The target is a dehydratase from Pseudomonadota.

Target sequence: MAEAIQIIRTLTQEDFDRFAAISGDDNPIHVDPAFASRARFGTTVAHGMFLYSILEGLAEQIMGDAGIAQTALMFPAPARLGDEIAFAGREENPDLLELTARRTSDGETVCKLTLVLDKRS

Starting binder sequence: SVIVDKVIRKFEEVLEKYKDDRELLVKKAADFMFWNVAKLVRKGLDEDAKELIKRGRELAKEYGVTLPPF

Predicted starting complex, target first:
């Protein structure tokens, strides 16, 4: 039986500013709304690794102490300031965990994390 | 910190294991660092996460690896 969990969060500038301070990536597209408003995405956007960190938390809830044999990580579309994002994870089969972050307004995937689990470790 | 020390020791083991396969080395190094930094961020251990990023980049550089941005 597939195990599934979901959380929903609205992205804030405070989220982006905190992650910029942690990561050292203070590119103005993440932390300067005036600059970002004139740049290609029109607003500040989340660091990919911020989205990944939320999916990592869901992954650990599902997989427990299982080892990871392979990781695939994709950022198909930007996640903008103020977007409401549904973070979801489920076990596709005993060896495969799929996690996604999707914008609720249009269903666009902003982050996808696929984990191949090492059940024998 | 003790937490970061432990993670860095494991990172070195990963780097040594894959050091002779450049493509796999780069991928495994990035995968390891992303996962472990993400865990510290999730746990609210911001100063440990900053330390891990810094020390992980320094160690990866010793193996000729530039980690992607976090």

Every structure here is predicted and every outcome is computed from those structures, so nothing has been measured.

## Histidines on helix 2

Is the D31H, K39H variant a stronger or weaker binder than the starting design, our first baseline? Much weaker, by prediction.

On the binder's second helix, His31 forms a hydrogen bond to target Thr71, which Asp31 only grazed. But His39 trades lysine's salt bridge with target Glu60 for a hydrogen bond to Glu56. Binder Lys27 also loses its hydrogen bond to the backbone of Thr71, and binder Trp35 slips off target Ala59 and Glu60. The new bonds apparently cannot cover these losses.

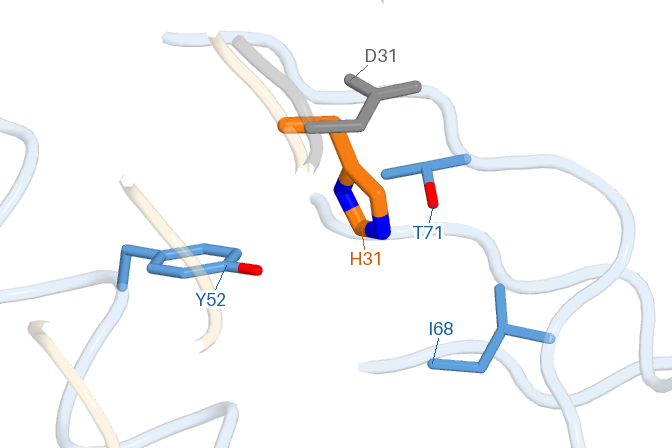
D31H near target Tyr52, Ile68 and Thr71, with the old side chain gray, the new one orange and the target's residues blue. In every panel, a dashed line is a polar contact in that particular model; the text counts only contacts that most of the models share.

## Aromatic swaps

What are W35F and F70Y likely to do to binding? Likely diminish it greatly.

The model cannot place this binder with confidence. In the baseline, Trp35 on helix 2 lies against target Glu56, Ala59, Glu60, Met63, Ile68 and Leu115, a broad patch that a smaller phenylalanine might struggle to cover. The other replacement adds a hydroxyl to the binder's terminal Phe70, which rests on target Met49. Either could be responsible.

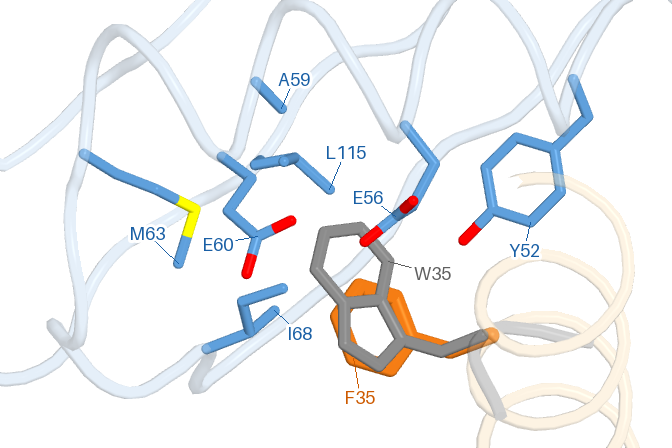
W35F with target residues including Tyr52, Met63, Ile68 and Leu115.

## The end of helix 2

Do R42H and G44Q favor binding or disfavor it? They favor it, the prediction says.

Binder Arg42 forms salt bridges with target Glu56 and Glu60. His42 gives these up and keeps only the contact with Gly57, while Gln44, in the following loop, brushes target Arg18 much as glycine did. The gains come nearby: binder Trp35 now packs against target Tyr52, Lys39 against Glu56, and Val41 against Ser53. A closer seating of the helix may be worth more than the salt bridges. Both replacements enter the baseline.

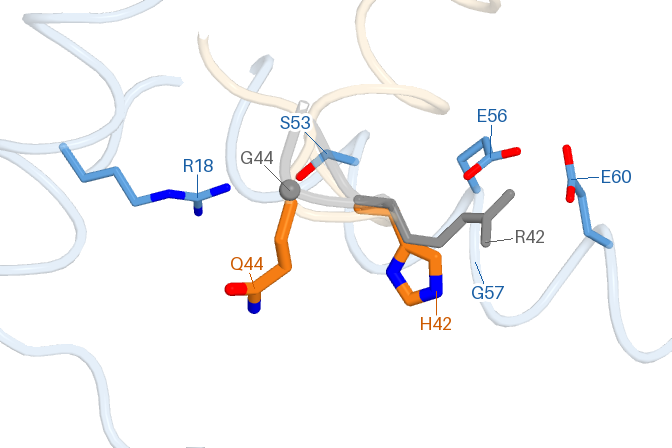
R42H and G44Q with target Arg18, Glu56, Gly57 and Glu60.

## Larger residues at 38 and 57

How would you describe the impact of A38L and R57W on binding? Strongly negative, most likely.

No reliable binding arrangement emerges. Binder Ala38, on helix 2, nestles against target Tyr52, Ser53 and Glu56, where there may be little room beyond its methyl group. Arg57, on binder helix 3, only skims target Ser23. Crowding by leucine is plausible, though the bulky tryptophan could contribute.

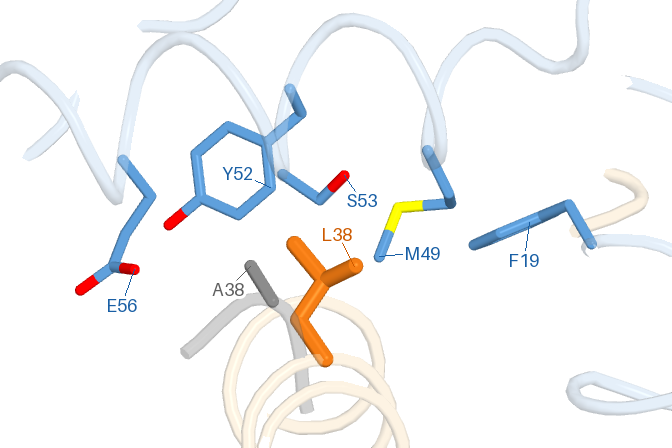
A38L with target Phe19, Met49, Tyr52, Ser53 and Glu56.

## Helix 3 and the tail

Does the K50W, F70M variant bind more strongly or more weakly than the baseline? Far more weakly, the model suggests.

This design also has no dependable placement. Lys50, on binder helix 3, normally leans on target Ile22, and a rigid tryptophan may fit poorly where a flexible chain lay. Methionine meanwhile removes the ring of binder Phe70, which in this baseline only grazes target Phe19, Ser23 and Met49.

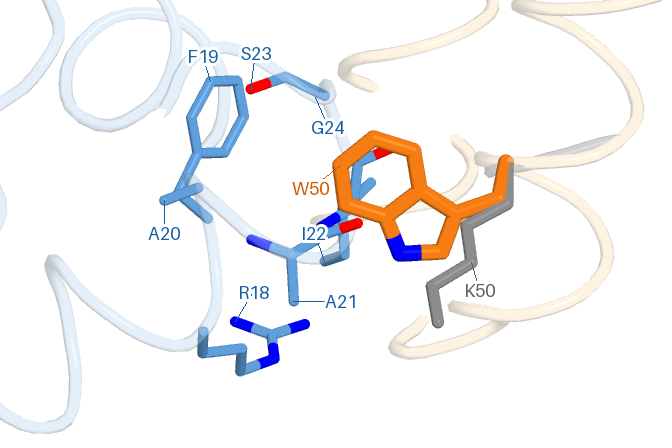
K50W, with the variant laid onto the earlier design's pose, beside target residues including Ala21, Ile22 and Ser23.

## Valine and methionine

What should we expect F34V and K50M to do to binding? Probably reduce it sharply.

Val34, on binder helix 2, still touches target Met49 and Tyr52, as phenylalanine did, and binder Met50 still meets target Ile22. What disappears is the packing of binder Trp35 against Tyr52. A short, branched valine may support that neighbor less well, but the contacts hardly explain so large a drop.

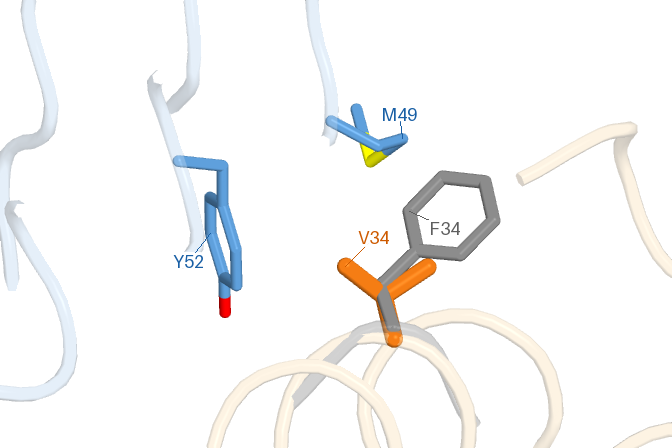
F34V beside target Met49 and Tyr52.

## A pair of alanines

Do A38N and A49V help binding or hinder it? They are predicted to hinder it severely.

The model finds no convincing fit. Asparagine puts a larger, polar group into binder Ala38's spot against target Tyr52, Ser53 and Glu56. Valine enlarges Ala49 on binder helix 3, which just reaches target Ile22. As with leucine, the result suggests limited room at 38, though again a second replacement clouds the reading.

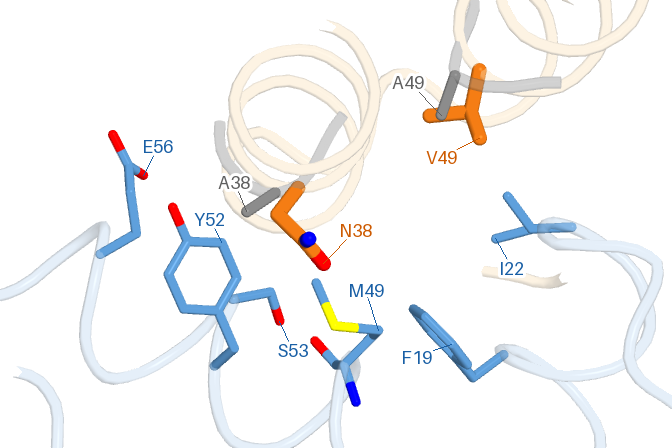
A38N and A49V with target Ile22, Tyr52, Ser53 and Glu56.

## Revisiting 31 and 39

What is the impact of D31E and K39V on binding? Negative, most likely.

The longer Glu31 lets the binder pack against target Thr71, but binder Lys27 loses its hydrogen bond to that residue's backbone. Val39 keeps contact with target Glu56 but has no charge to pair with Glu60, and binder Trp35 comes away from target Tyr52. As with histidine, removing Lys39 costs a salt bridge, which points to a preference for positive charge here.

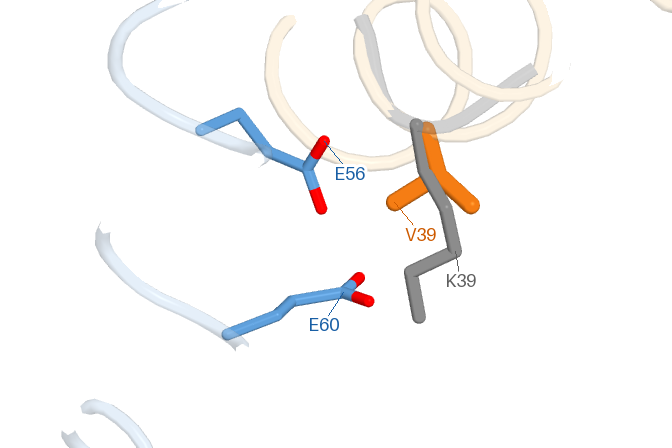
K39V beside target Glu56 and Glu60.

## Tyrosine and arginine

Is the F34Y, K50R variant stronger or weaker than the baseline? Weaker, as modelled.

Both replacements are conservative, adding a hydroxyl to one side chain and a broader charged tip to the other. Binder Tyr34 keeps its contacts with target Met49 and Tyr52, and binder Arg50 stays on target Ile22. The contacts offer no explanation for the decline.

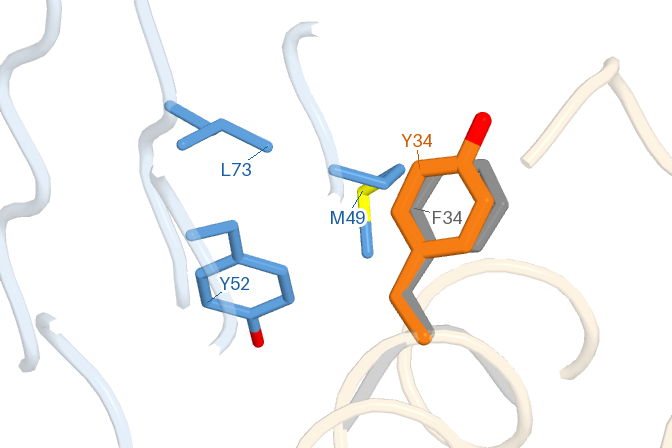
F34Y with target Met49, Tyr52 and Leu73.

## Lysines on helix 3

What are R57K and E62K likely to do to binding? Likely nothing much.

Binder Lys57 gives up arginine's faint touch on target Ser23, and binder position 62 has no lasting contact as either glutamate or lysine. Being so far from the heart of the interface probably explains why even a charge reversal passes unnoticed. The baseline is unchanged.

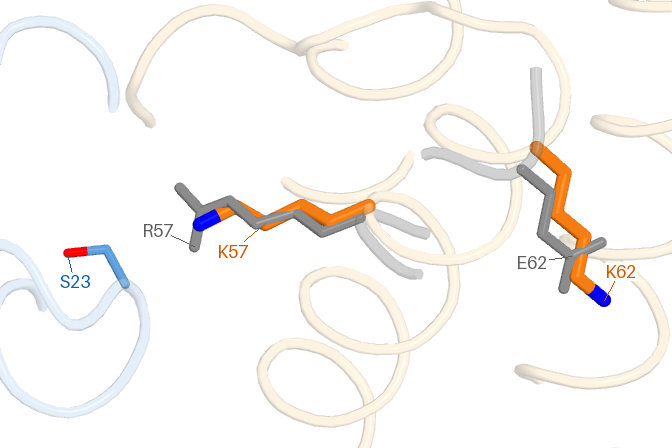
R57K and E62K, with target Ser23.

## Around target Ile22

Do V41I and K50A favor binding or disfavor it? The prediction is that they heavily disfavor it.

Binder Ile41 keeps valine's packing against target Phe19, Ile22 and Ser53, but its backbone no longer hydrogen-bonds to target Arg18. Binder Ala50 still touches Ile22, and binder Phe34 even gains contact with target Leu73. The extra carbon at 41 may nudge the helix out of position, or the binder may miss lysine's long chain.

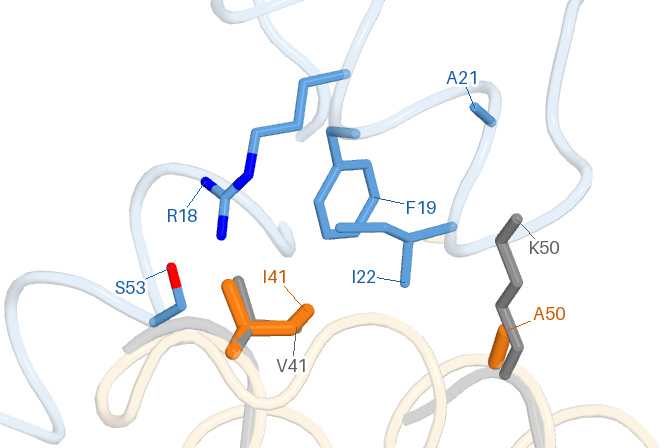
V41I and K50A with target Arg18, Phe19, Ile22 and Ser53.

## Asparagine and valine

How do D31N and I53V affect binding? Negatively, in all likelihood.

Binder Asn31 grazes target Thr71 as aspartate did, yet binder Lys27 again loses its hydrogen bond there. That has accompanied every replacement at 31, so aspartate may help hold the lysine in place. On binder helix 3, the shorter Val53 meets target Ser23 instead of the hydrophobic Ile22. Binder Trp35 also loses touch with target Tyr52 and Ala59.

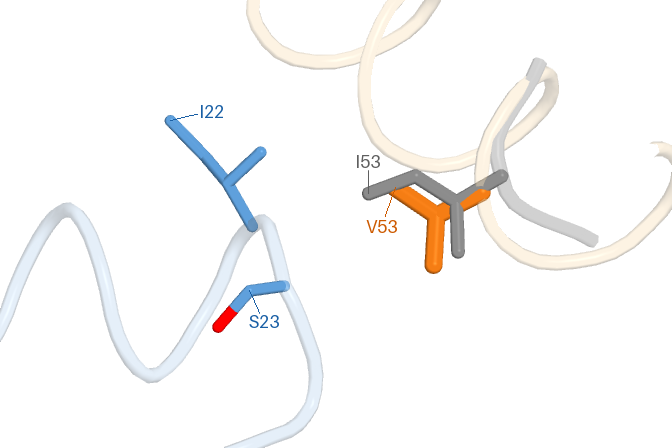
I53V beside target Ile22 and Ser23.

## Leucine and valine

Does combining A38L with I53V give a stronger or weaker binder than the baseline? A far weaker one, by prediction.

The model cannot settle on a placement. I53V still allowed one when paired with D31N, whereas every design that enlarges binder Ala38 has lacked one. That strengthens the inference that target Tyr52, Ser53 and Glu56 leave space only for a small side chain.

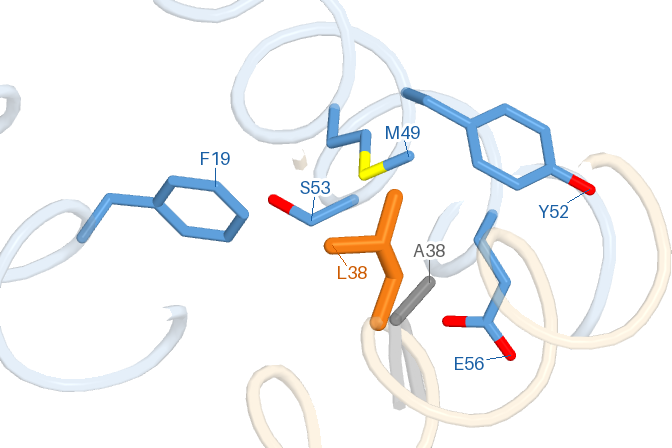
A38L among target residues including Tyr52, Ser53 and Glu56.

## Glutamate and glutamine

What are K6E and F34Q likely to do to binding? Likely enhance it.

Position 6, on binder helix 1, makes no sustained contact before or after. Binder Gln34 packs against target Met49 and Tyr52 just as phenylalanine did, so a ring is apparently unnecessary. Glutamine's flexible chain and polar tip may suit this spot, or the charge change at 6 may act indirectly; the contacts cannot tell us. Both replacements join the baseline.

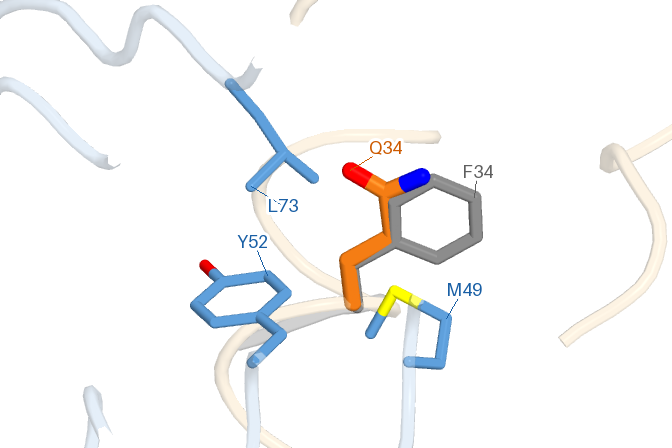
F34Q with target Met49, Tyr52 and Leu73.

## The loop and helix 3

Do Q44Y and K50L help or hinder binding? They hinder it, according to the model.

Tyr44, in the binder's loop, packs against target Arg18, which glutamine only brushed. However, binder Leu50 merely skims target Ala21 and Ile22, where lysine rested firmly on Ile22, and binder Trp35 loses target Tyr52. A more hydrophobic residue does not necessarily pack better, and the gain in the loop seems too small to compensate.

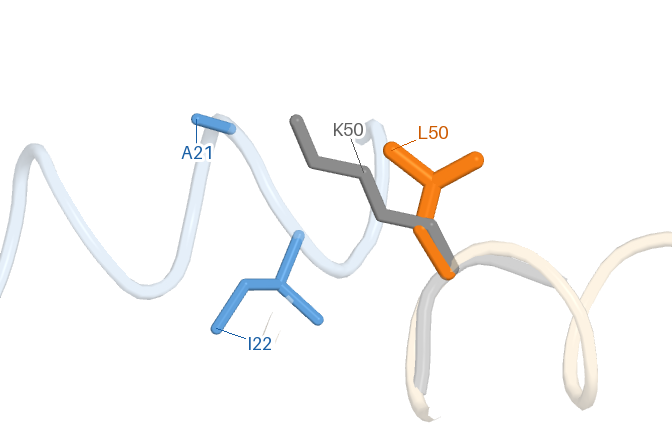
K50L beside target Ala21 and Ile22.

## Asparagine and tryptophan

How would you describe the impact of H42N and F70W on binding? Most likely negative.

Binder Asn42 exchanges histidine's contact with target Gly57 for hydrogen bonds to Glu56 and the backbone of Ser53. Binder Trp70 packs against target Phe19, Ser23 and Met49, which phenylalanine only grazed. Yet binder Trp35 again parts from target Tyr52, so these gains may come at the cost of how helix 2 sits.

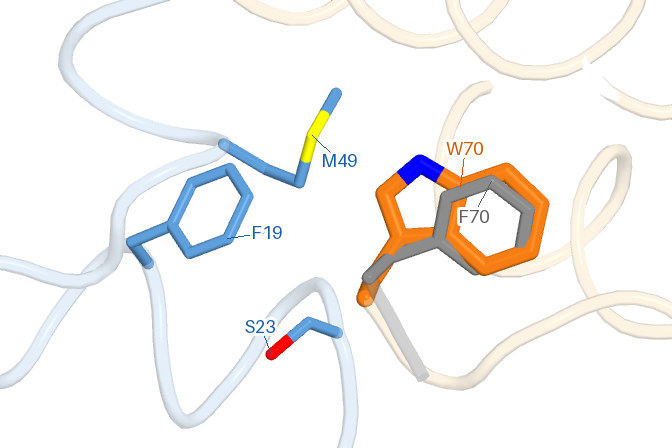
F70W with target Phe19, Ser23 and Met49.

## What this target wants

The best design carries K6E, F34Q, R42H and G44Q. It has a confidently modelled interface and is predicted to bind far better than the start.

Final binder sequence: SVIVDEVIRKFEEVLEKYKDDRELLVKKAADFMQWNVAKLVHKQLDEDAKELIKRGRELAKEYGVTLPPF

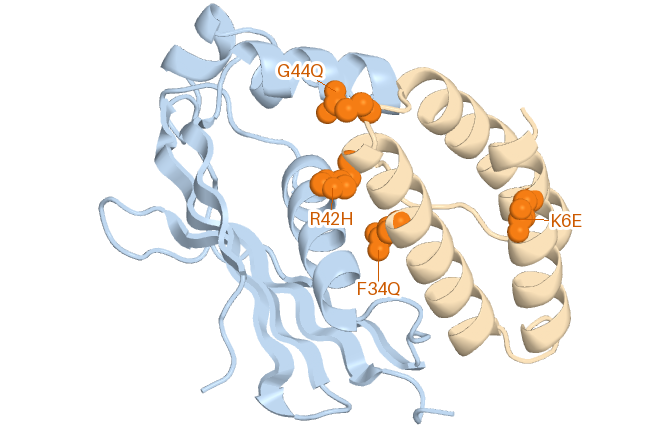
The final complex, with the target pale blue, the binder pale orange and the side chains that differ from the start as orange spheres.

The predictions favor a binder whose second helix lies closely along the target. At its center is a large aromatic, Trp35, spanning target Tyr52, Met63, Ile68, Leu115 and their neighbors. Around it, the binder does best with a small Ala38, a positive Lys39 facing target Glu60, and a compact Val41 against target Phe19 and Ile22. Gln34 and His42 belong to the favored pairs, though neither was tried alone.

At one edge, binder Lys27 and Lys28 hydrogen-bond to the backbone of target Thr71 and Ala69, with binder Asp31 best left in place. At the other, binder Asp46 pairs with target Arg18, while binder Lys50 and Ile53 cover target Ile22 with their long or hydrophobic side chains.

The predictions argue against enlarging Ala38, shrinking Trp35, removing the charge at 39 or replacing Lys50, although each of these changes came with a partner. They also warn against chasing new contacts at the edges if binder Trp35 loses its hold on target Tyr52, since every design that gave up that packing was predicted to be weaker.